Mutating a nanobody against the GapA-binding peptide SR1P

A phenylalanine, the only one in the chain, sat on a strand in the binding site of SR1P, a GapA-binding peptide from Bacillales. The site also offered small nonpolar side chains, several charged ones and some accessible backbone. Nothing here was measured in a lab: the structures and the effect of every mutation were computer predictions.

Target sequence: MAKHDNVTSIQALQTWKAIPEQHREKLVRNVFCGKCGGAVEIVDYSIKKEKHGLLLRGKCRTCSGPVARVVENE

Starting nanobody (VHH): QLQLVESGGGLVQAGGSMRLSCAASGSLSYYWDGWHRQAPGKQRELVAAIFDDGTYYDDSVKGRFTISRDNTKNTVYLQMNSLKVEDTAVYYCARVDLRYPNRAYWGQGTQVTVSS

Co-folded model of the target and the binder:
Amino acid sequence: MAKHDNVTSIQALQTWKAIPEQHREKLVRNVFCGKCGGAVEIVDYSIKKEKHGLLLRGKCRTCSGPVARVVENE
Amino acid sequence: QLQLVESGGGLVQAGGSMRLSCAASGSLSYYWDGWHRQAPGKQRELVAAIFDDGTYYDDSVKGRFTISRDNTKNTVYLQMNSLKVEDTAVYYCARVDLRYPNRAYWGQGTQVTVSS
Repeated sequence: MAKHDNVTSIQALQTWKAIPEQHREKLVRNVFCGKCGGAVEIVDYSIKKEKHGLLLRGKCRTCSGPVARVVENE
Repeated sequence: QLQLVESGGGLVQAGGSMRLSCAASGSLSYYWDGWHRQAPGKQRELVAAIFDDGTYYDDSVKGRFTISRDNTKNTVYLQMNSLKVEDTAVYYCARVDLRYPNRAYWGQGTQVTVSS
């Protein structure tokens, strides 16, 4: 996906780290991969702060295809 | 609940063109759209996907297929050119809510048959 900035800001990282570690682990293991057709673990991801929460953008652990997930505020 | 309805499939001669449409009911803030296909005896495969302004294409369709989106009509399209017999399959559109990725919404599928 060609136009997105993959740099994680300090604010995005602080927001992410405020989530308890065991919840973060569940979130990263529940990401849809279109190539695999189901839920996978996201790896090599960046974190961007968005209006509605955090956008994780990275690769499927299984097939290296592009994947993304939003973690919604509140 | 989000519903997806495909249209545009049918019979086409090899070398021909066809446009599939997928109309969605409902609204999502962040979503991933994909077109998948399943040929007899084969696993379903992702053909093309669009998220935000980025696209993905399987190597077997690059340069021949184009995915696009019309947000005012809440519709995603697959333009298929230079069709080959090997493109014969049931084509499904899918939309994934990126906030709840266990919520993949699928259409019922539309048959595309490419004759020589």

Numbering is sequential along each chain, with no antibody scheme. In the starting model, the binder's CDR3 placed Val96 and Pro101 against target Phe32, paired the backbone of Leu98 with that of target Val70, and reached target Glu72 with Arg99 and Tyr100. CDR1, CDR2 and framework Leu46 supplied the other contacts. Every mutation was in the binder, and each mutant was made from and compared with the running best, initially this starting design.

With p.Tyr100Pro in CDR3, computed binding went down. The tyrosine had hydrogen-bonded to target Glu72, and the mutant could not be placed reliably on the target. Proline removes the hydroxyl and restricts the backbone, and either may have mattered in this version of the binder.

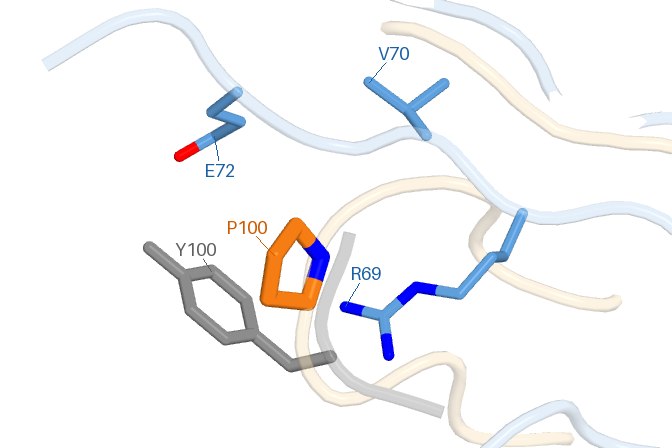
The p.Tyr100Pro site near target Arg69, Val70 and Glu72, with the old side chain gray, the new one orange and target residues blue. The close-ups each come from a single predicted structure, whose polar contacts are dashed; the description keeps to bonds found in a majority of the models.

The CDR2 mutation p.Phe51Leu left computed binding about level. Phenylalanine had lain against target Leu55, Arg57 and Ala68, whereas the smaller leucine reached only Arg57. The hydrogen bond from binder Tyr100 to target Glu72 also disappeared, so neither it nor the ring seemed essential. The running best did not change.

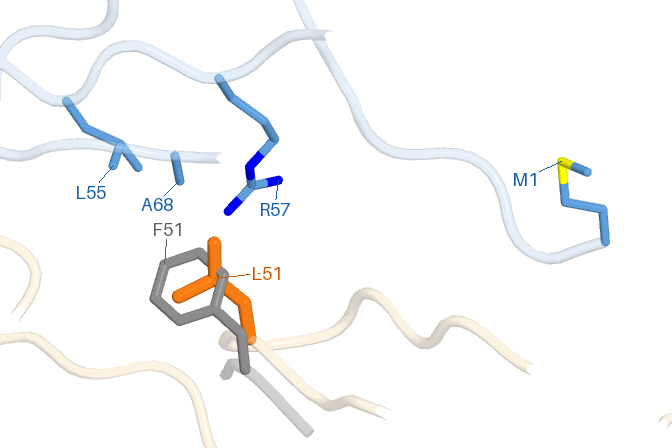
The p.Phe51Leu site with target Met1, Leu55, Arg57 and Ala68.

After p.Leu98His in CDR3, computed binding fell. Leucine had rested on target Ala68 and Val70 while forming its backbone hydrogen bond, and the histidine mutant gave no trustworthy complex. A polar ring probably suited these small hydrocarbon side chains poorly.

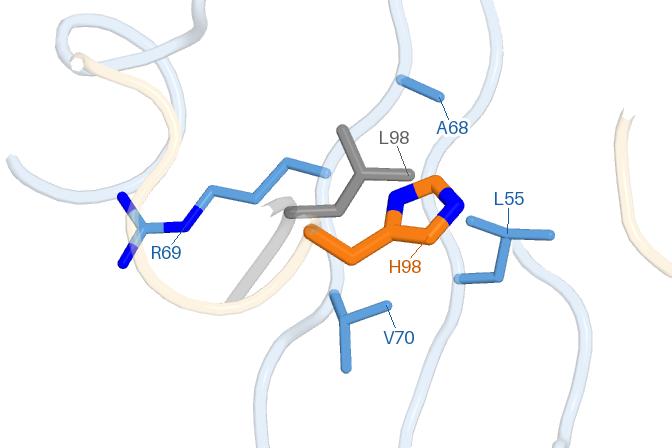
The p.Leu98His site beside target Leu55, Ala68, Arg69 and Val70.

Combining p.Asp52Lys in CDR2 with p.Leu98Ile and p.Pro101Gly in CDR3 lowered computed binding. Binder Asp52 had only grazed target His4, but Leu98 had paired with the target strand and Pro101 had nestled against target Asn30, Val31, Phe32 and Arg69. The mutant's placement was uncertain, and the charge reversal, branching near the backbone and added flexibility could not be judged separately.

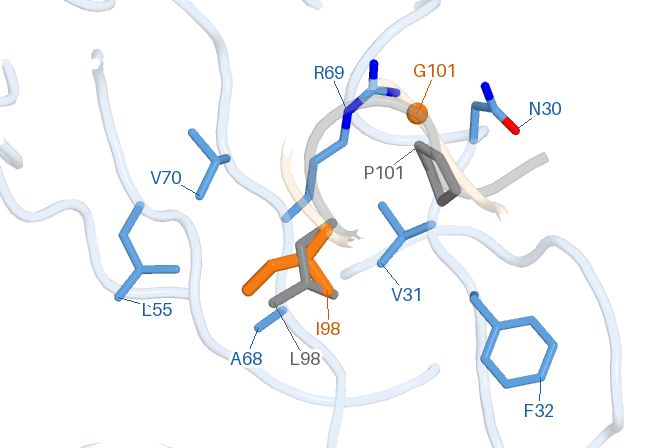
The p.Leu98Ile and p.Pro101Gly sites with target residues including Phe32, Ala68, Arg69 and Val70.

A mutant carrying p.Tyr30Asn in CDR1 plus p.Tyr100Asn and p.Pro101Tyr in CDR3 went down in computed binding. Binder Tyr30 had covered target Glu50, His52 and Val70, a span that asparagine would struggle to match. However, two CDR3 contact residues changed as well and no dependable arrangement emerged, so no single mutation could be blamed.

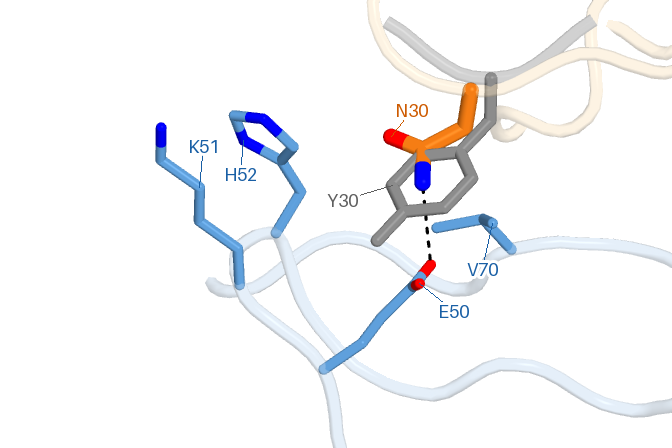
The p.Tyr30Asn site facing target Glu50, Lys51, His52 and Val70.

On its own, p.Pro101Phe brought computed binding down. The compact proline had fitted against target Phe32 and its neighbors, while the mutant had no convincing binding mode. Another aromatic ring may have been too bulky there, or the loop may have needed proline's fixed bend.

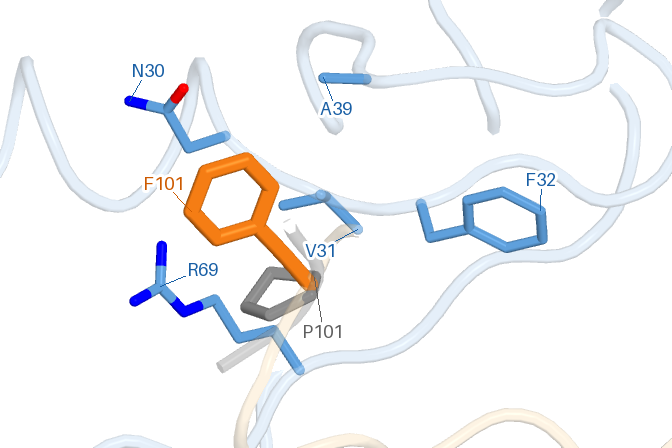
The p.Pro101Phe site among target Asn30, Val31, Phe32, Ala39 and Arg69.

With p.Tyr30Leu, computed binding hardly moved. Leucine retained the contact with target Val70 but gave up Glu50 and His52. Elsewhere, binder Leu98 reached target Arg69, and binder Asp52 gained a salt bridge to target Arg57 while approaching the like-charged Glu50. These gains and losses may have offset each other, and the mutation was not kept.

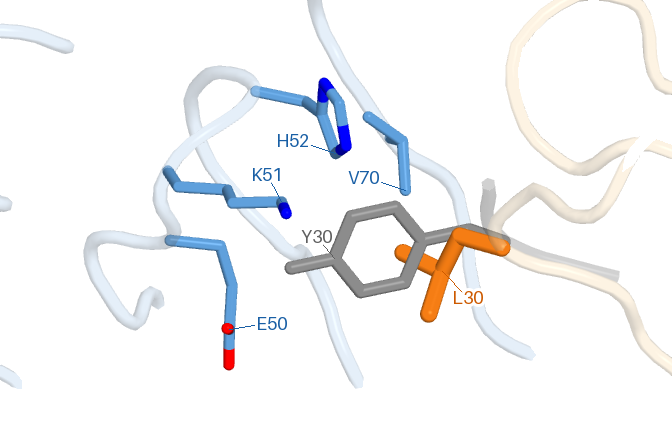
The p.Tyr30Leu site with target Glu50, Lys51, His52 and Val70.

The CDR3 mutation p.Asn102Gln made no appreciable difference to computed binding. Asparagine had just brushed target Asn30, and the longer glutamine hydrogen-bonded to it. Such a bond may gain little when it merely replaces bonds to water. The starting design remained the running best.

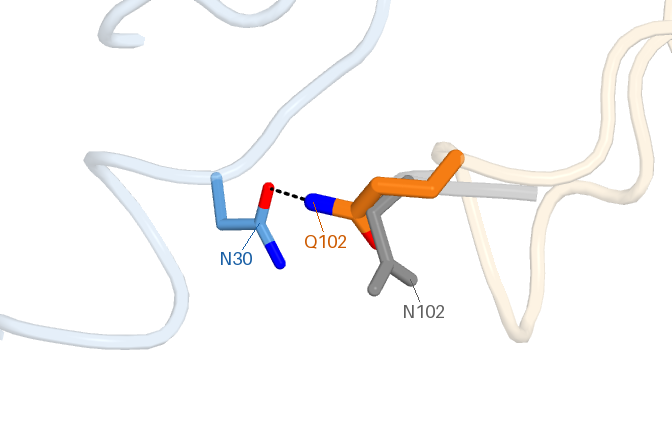
The p.Asn102Gln site next to target Asn30.

For p.Pro101Leu, computed binding dropped. Proline's contacts with target Asn30, Val31, Phe32 and Arg69 gave way to a complex too uncertain to interpret. Since leucine and phenylalanine had each lost ground alone, hydrophobicity was apparently no substitute for proline's shape.

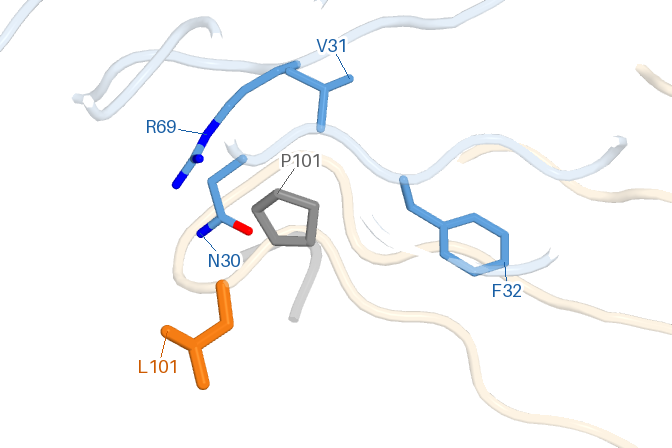
The p.Pro101Leu site against target Asn30, Val31, Phe32 and Arg69.

Making p.Trp32Tyr in CDR1 left computed binding much as it was. Tryptophan had leaned on target Phe32 and Gly34, whereas tyrosine only skimmed them and Pro66. Binder Tyr30 gained a hydrogen bond to the backbone of target His52, binder Leu46 traded target Gly34 for Pro66, and binder Tyr100 lost its bond to target Glu72. The large indole appeared dispensable, though this mutation was not carried forward.

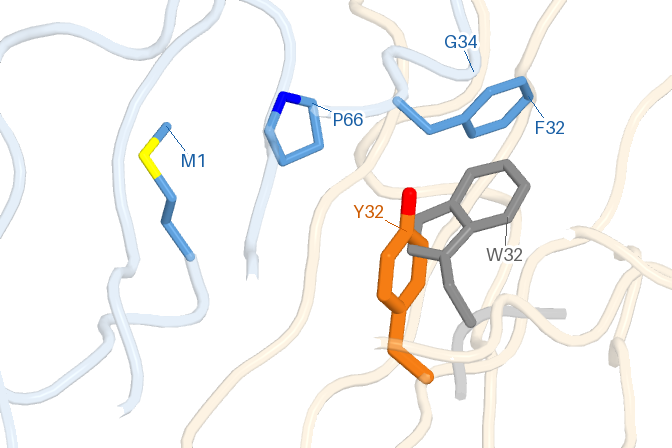
The p.Trp32Tyr site near target Met1, Phe32, Gly34 and Pro66.

Together, p.Trp32Met, p.Phe51Leu and p.Tyr100Pro sent computed binding up, and this mutant became the running best. Methionine touched target Met1 instead of Phe32 and Gly34. Leucine gave up target Leu55 and Ala68 but stayed against Arg57 and hydrogen-bonded to it through its own backbone. Proline lacked tyrosine's bond to target Glu72 and lay lightly by Arg69 and Val70.

The changes spread further. Binder Asp52 formed a salt bridge with target Arg57, binder Tyr56 hydrogen-bonded to target Lys35, and binder Leu46 shifted from target Gly34 to Pro66. Binder Leu98 and Arg99 lost their packing against target Val70 and Glu72, respectively, but kept their polar links. Alone, the proline had hurt and the leucine had been neutral, so the gain may have come from a reseating of the interface. Methionine was never tested separately.

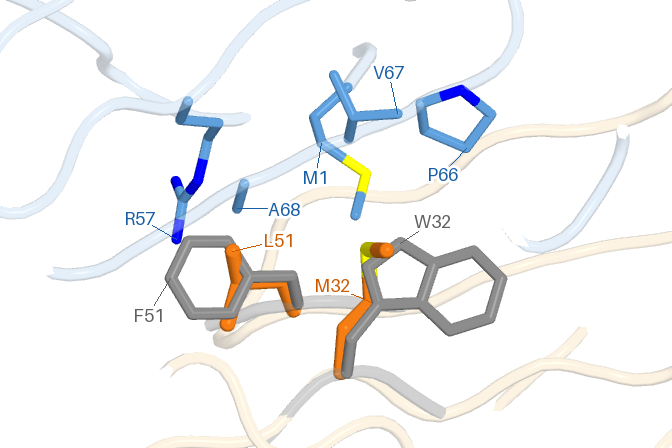
The p.Phe51Leu and p.Trp32Met sites with target Met1, Arg57, Pro66, Val67 and Ala68, the old binder overlaid on the new pose.

On that background, p.Asp52Tyr in CDR2 raised computed binding and was kept. The salt bridge to target Arg57 was replaced by contact between the ring and target Leu55. In CDR3, Pro100 settled against target Glu72 and Asn102 hydrogen-bonded to the backbone of target Phe32. Covering a nonpolar side chain may have been worth more than the ion pair, although the CDR3 adjustments could also have contributed.

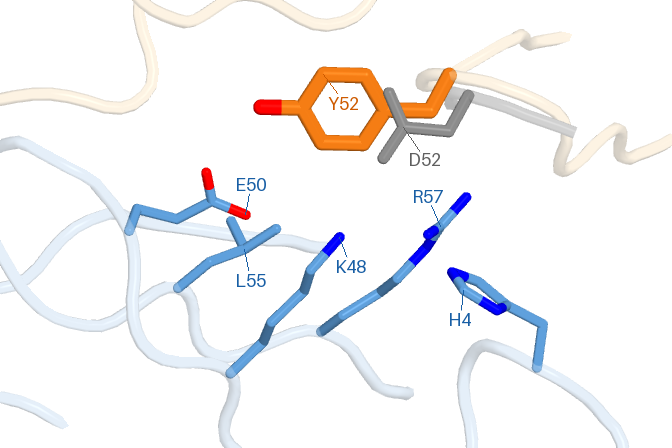
The p.Asp52Tyr site with target His4, Lys48, Glu50, Leu55 and Arg57.

Introducing p.Tyr30Arg made computed binding go down. Tyrosine had been lying across target Glu50, His52 and Val70 and hydrogen-bonding to the backbone of Lys51 and His52. Arginine kept the Val70 contact and formed a salt bridge with Glu50, which apparently did not repay the lost ring packing and backbone bonds.

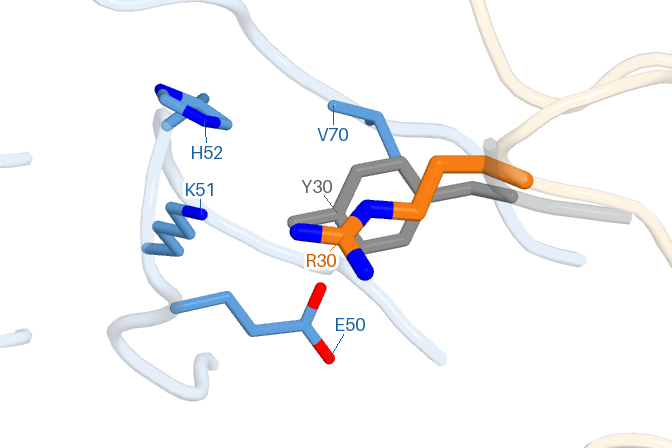
The p.Tyr30Arg site beside target Glu50, Lys51, His52 and Val70.

With p.Leu98Lys, computed binding fell steeply. Leucine had contacted target Ala68 and Arg69 while holding the backbone bond to Val70, and the lysine mutant could not be positioned with any certainty. A positive charge on a largely nonpolar patch beside an arginine was probably costly, in line with the earlier loss from polar histidine.

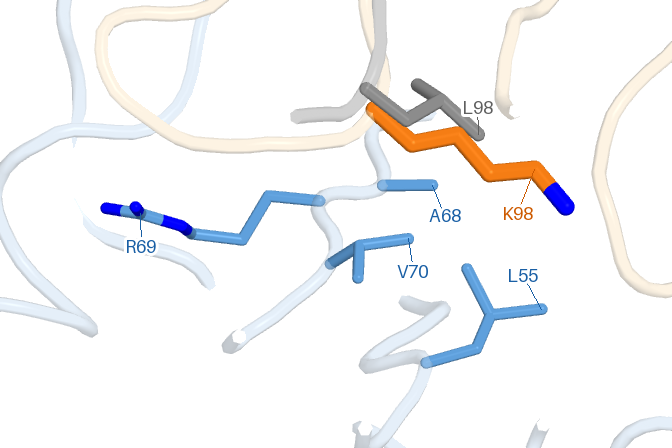
The p.Leu98Lys mutant overlaid on the earlier design's pose, with target Leu55, Ala68, Arg69 and Val70.

The mutation p.Leu51Ile drove computed binding far down. Isoleucine preserved both the packing and the backbone hydrogen bond with target Arg57 and added Ala68. Binder Asp53 gained a salt bridge to target Arg57, and binder Arg99 packed against target Glu72. Meanwhile, CDR3 lost the contacts of Leu98 with target Arg69 and Pro100 with target Glu72, along with the bond from Asn102 to target Phe32. Branching near the backbone may have shifted the binder, but the contacts did not explain so large a loss.

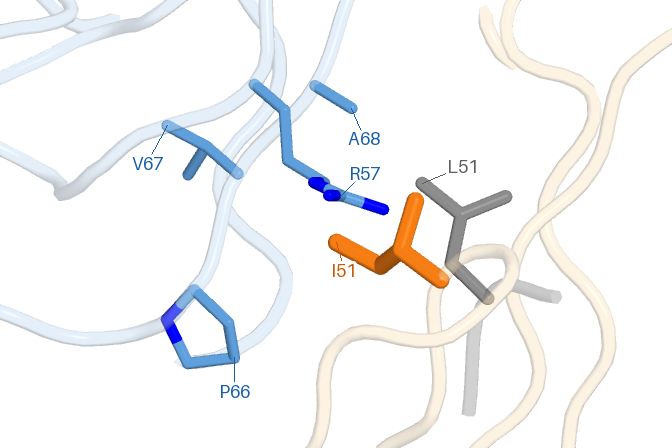
The p.Leu51Ile site with target Arg57, Pro66, Val67 and Ala68.

After p.Ala104Pro in CDR3, computed binding went up sharply, giving a new running best. Both alanine and proline rested on target Phe32, and the new contacts were in CDR2, where Asp53 packed against and hydrogen-bonded to target His4. Proline often sits well on aromatic rings and may also have stiffened the loop in a useful shape, though the local contacts alone did not account for the size of the gain.

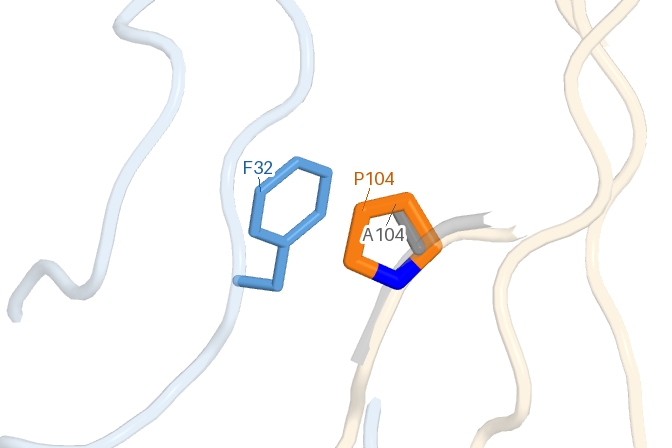
The p.Ala104Pro site against target Phe32.

The combination of p.Gly54Tyr in CDR2 with p.Arg99Ser and p.Pro104Trp in CDR3 cut computed binding heavily. Glycine had scarcely met target Ala2 and Arg57, arginine had formed the salt bridge to target Glu72, and proline had sat on target Phe32. No reliable complex was predicted. Added bulk at either site or the missing charge could have been responsible.

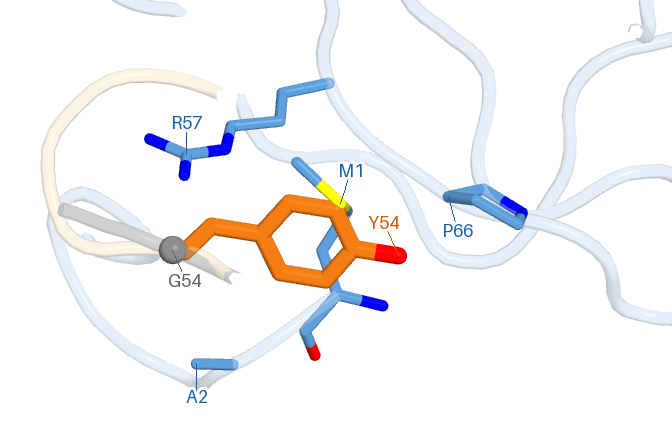
The p.Gly54Tyr site with target Met1, Ala2, Arg57 and Pro66, the mutant overlaid on the earlier design's pose.

When p.Tyr30Gln, p.Val96Phe and p.Pro100Tyr were made together, computed binding went down a long way. The original residues had engaged the target's His52 loop, Phe32 and Glu72, respectively, and the mutant's position was left unresolved. Crowding at target Phe32 was plausible, but so were the loss of the CDR1 ring and a looser CDR3.

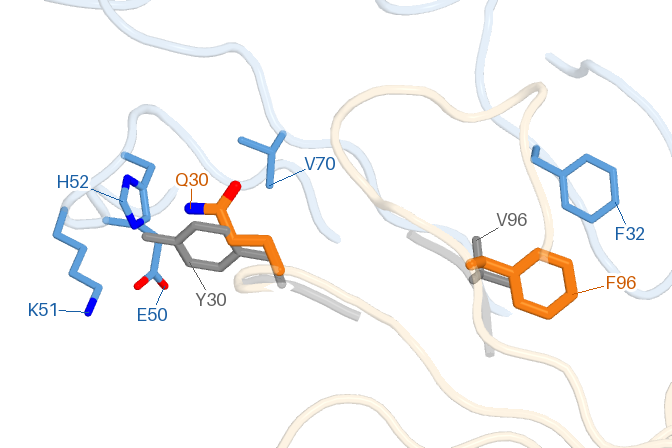
The p.Tyr30Gln and p.Val96Phe sites with target Phe32, Glu50, Lys51, His52 and Val70.

A mutant with p.Thr55Tyr in CDR2 plus p.Arg99Lys and p.Pro100Thr in CDR3 showed a large drop in computed binding. Binder position 55 stayed peripheral, brushing target Lys3 instead of Met1 and Ala2. Lysine kept the salt bridge to target Glu72 and lay against it and Val70, while threonine made no lasting contact where proline had met Glu72. Binder Pro101 gained contact with target Val31 and a backbone bond to Phe32, and binder Leu46 regained target Gly34. However, CDR2 lost the bond from Leu51 to target Arg57 and the hold of Asp53 on target His4. Those losses or a more flexible CDR3 might explain the result, but no mutation was isolated.

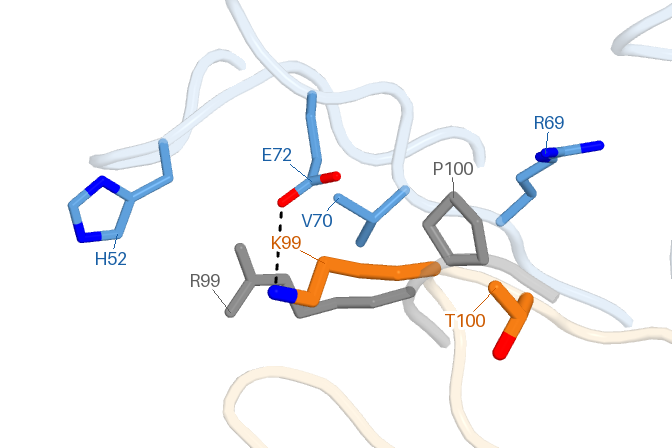
The p.Arg99Lys and p.Pro100Thr sites near target His52, Arg69, Val70 and Glu72.

The best design overall carried p.Trp32Met, p.Phe51Leu, p.Asp52Tyr, p.Tyr100Pro and p.Ala104Pro. Its computed binding was far above that of the starting nanobody, and its interface was predicted with confidence.

Final sequence: QLQLVESGGGLVQAGGSMRLSCAASGSLSYYMDGWHRQAPGKQRELVAAILYDGTYYDDSVKGRFTISRDNTKNTVYLQMNSLKVEDTAVYYCARVDLRPPNRPYWGQGTQVTVSS

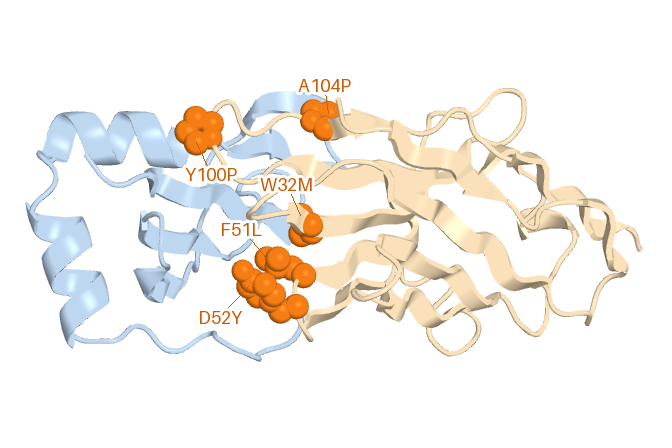
The whole final complex, with the target pale blue, the binder pale orange and side chains that differ from the start as orange spheres.

Taken together, the predictions favored compact nonpolar residues against target Phe32, namely binder Val96 and especially Pro104, with Asn102 bonding to the target backbone there. They favored leucine at binder position 98, covering target Ala68 and Arg69 and pairing with the backbone of Val70. Binder Arg99 supplied a positive charge for target Glu72, although it was never changed alone. In CDR2, the preference was for leucine over isoleucine at 51, beside target Arg57, and tyrosine over aspartate at 52, on target Leu55. Tyrosine at binder position 30 suited the target's His52 loop, though leucine was tolerated in the starting design.

The predictions argued against polar or charged side chains at binder position 98, arginine at 30 and bulky replacements for Pro101, although that proline was no longer a main contact in the final model. An extra salt bridge or hydrogen bond did not reliably raise computed binding. Proline at binder position 100 lowered it alone yet belonged to the best design, so it was favored only in the company of other mutations.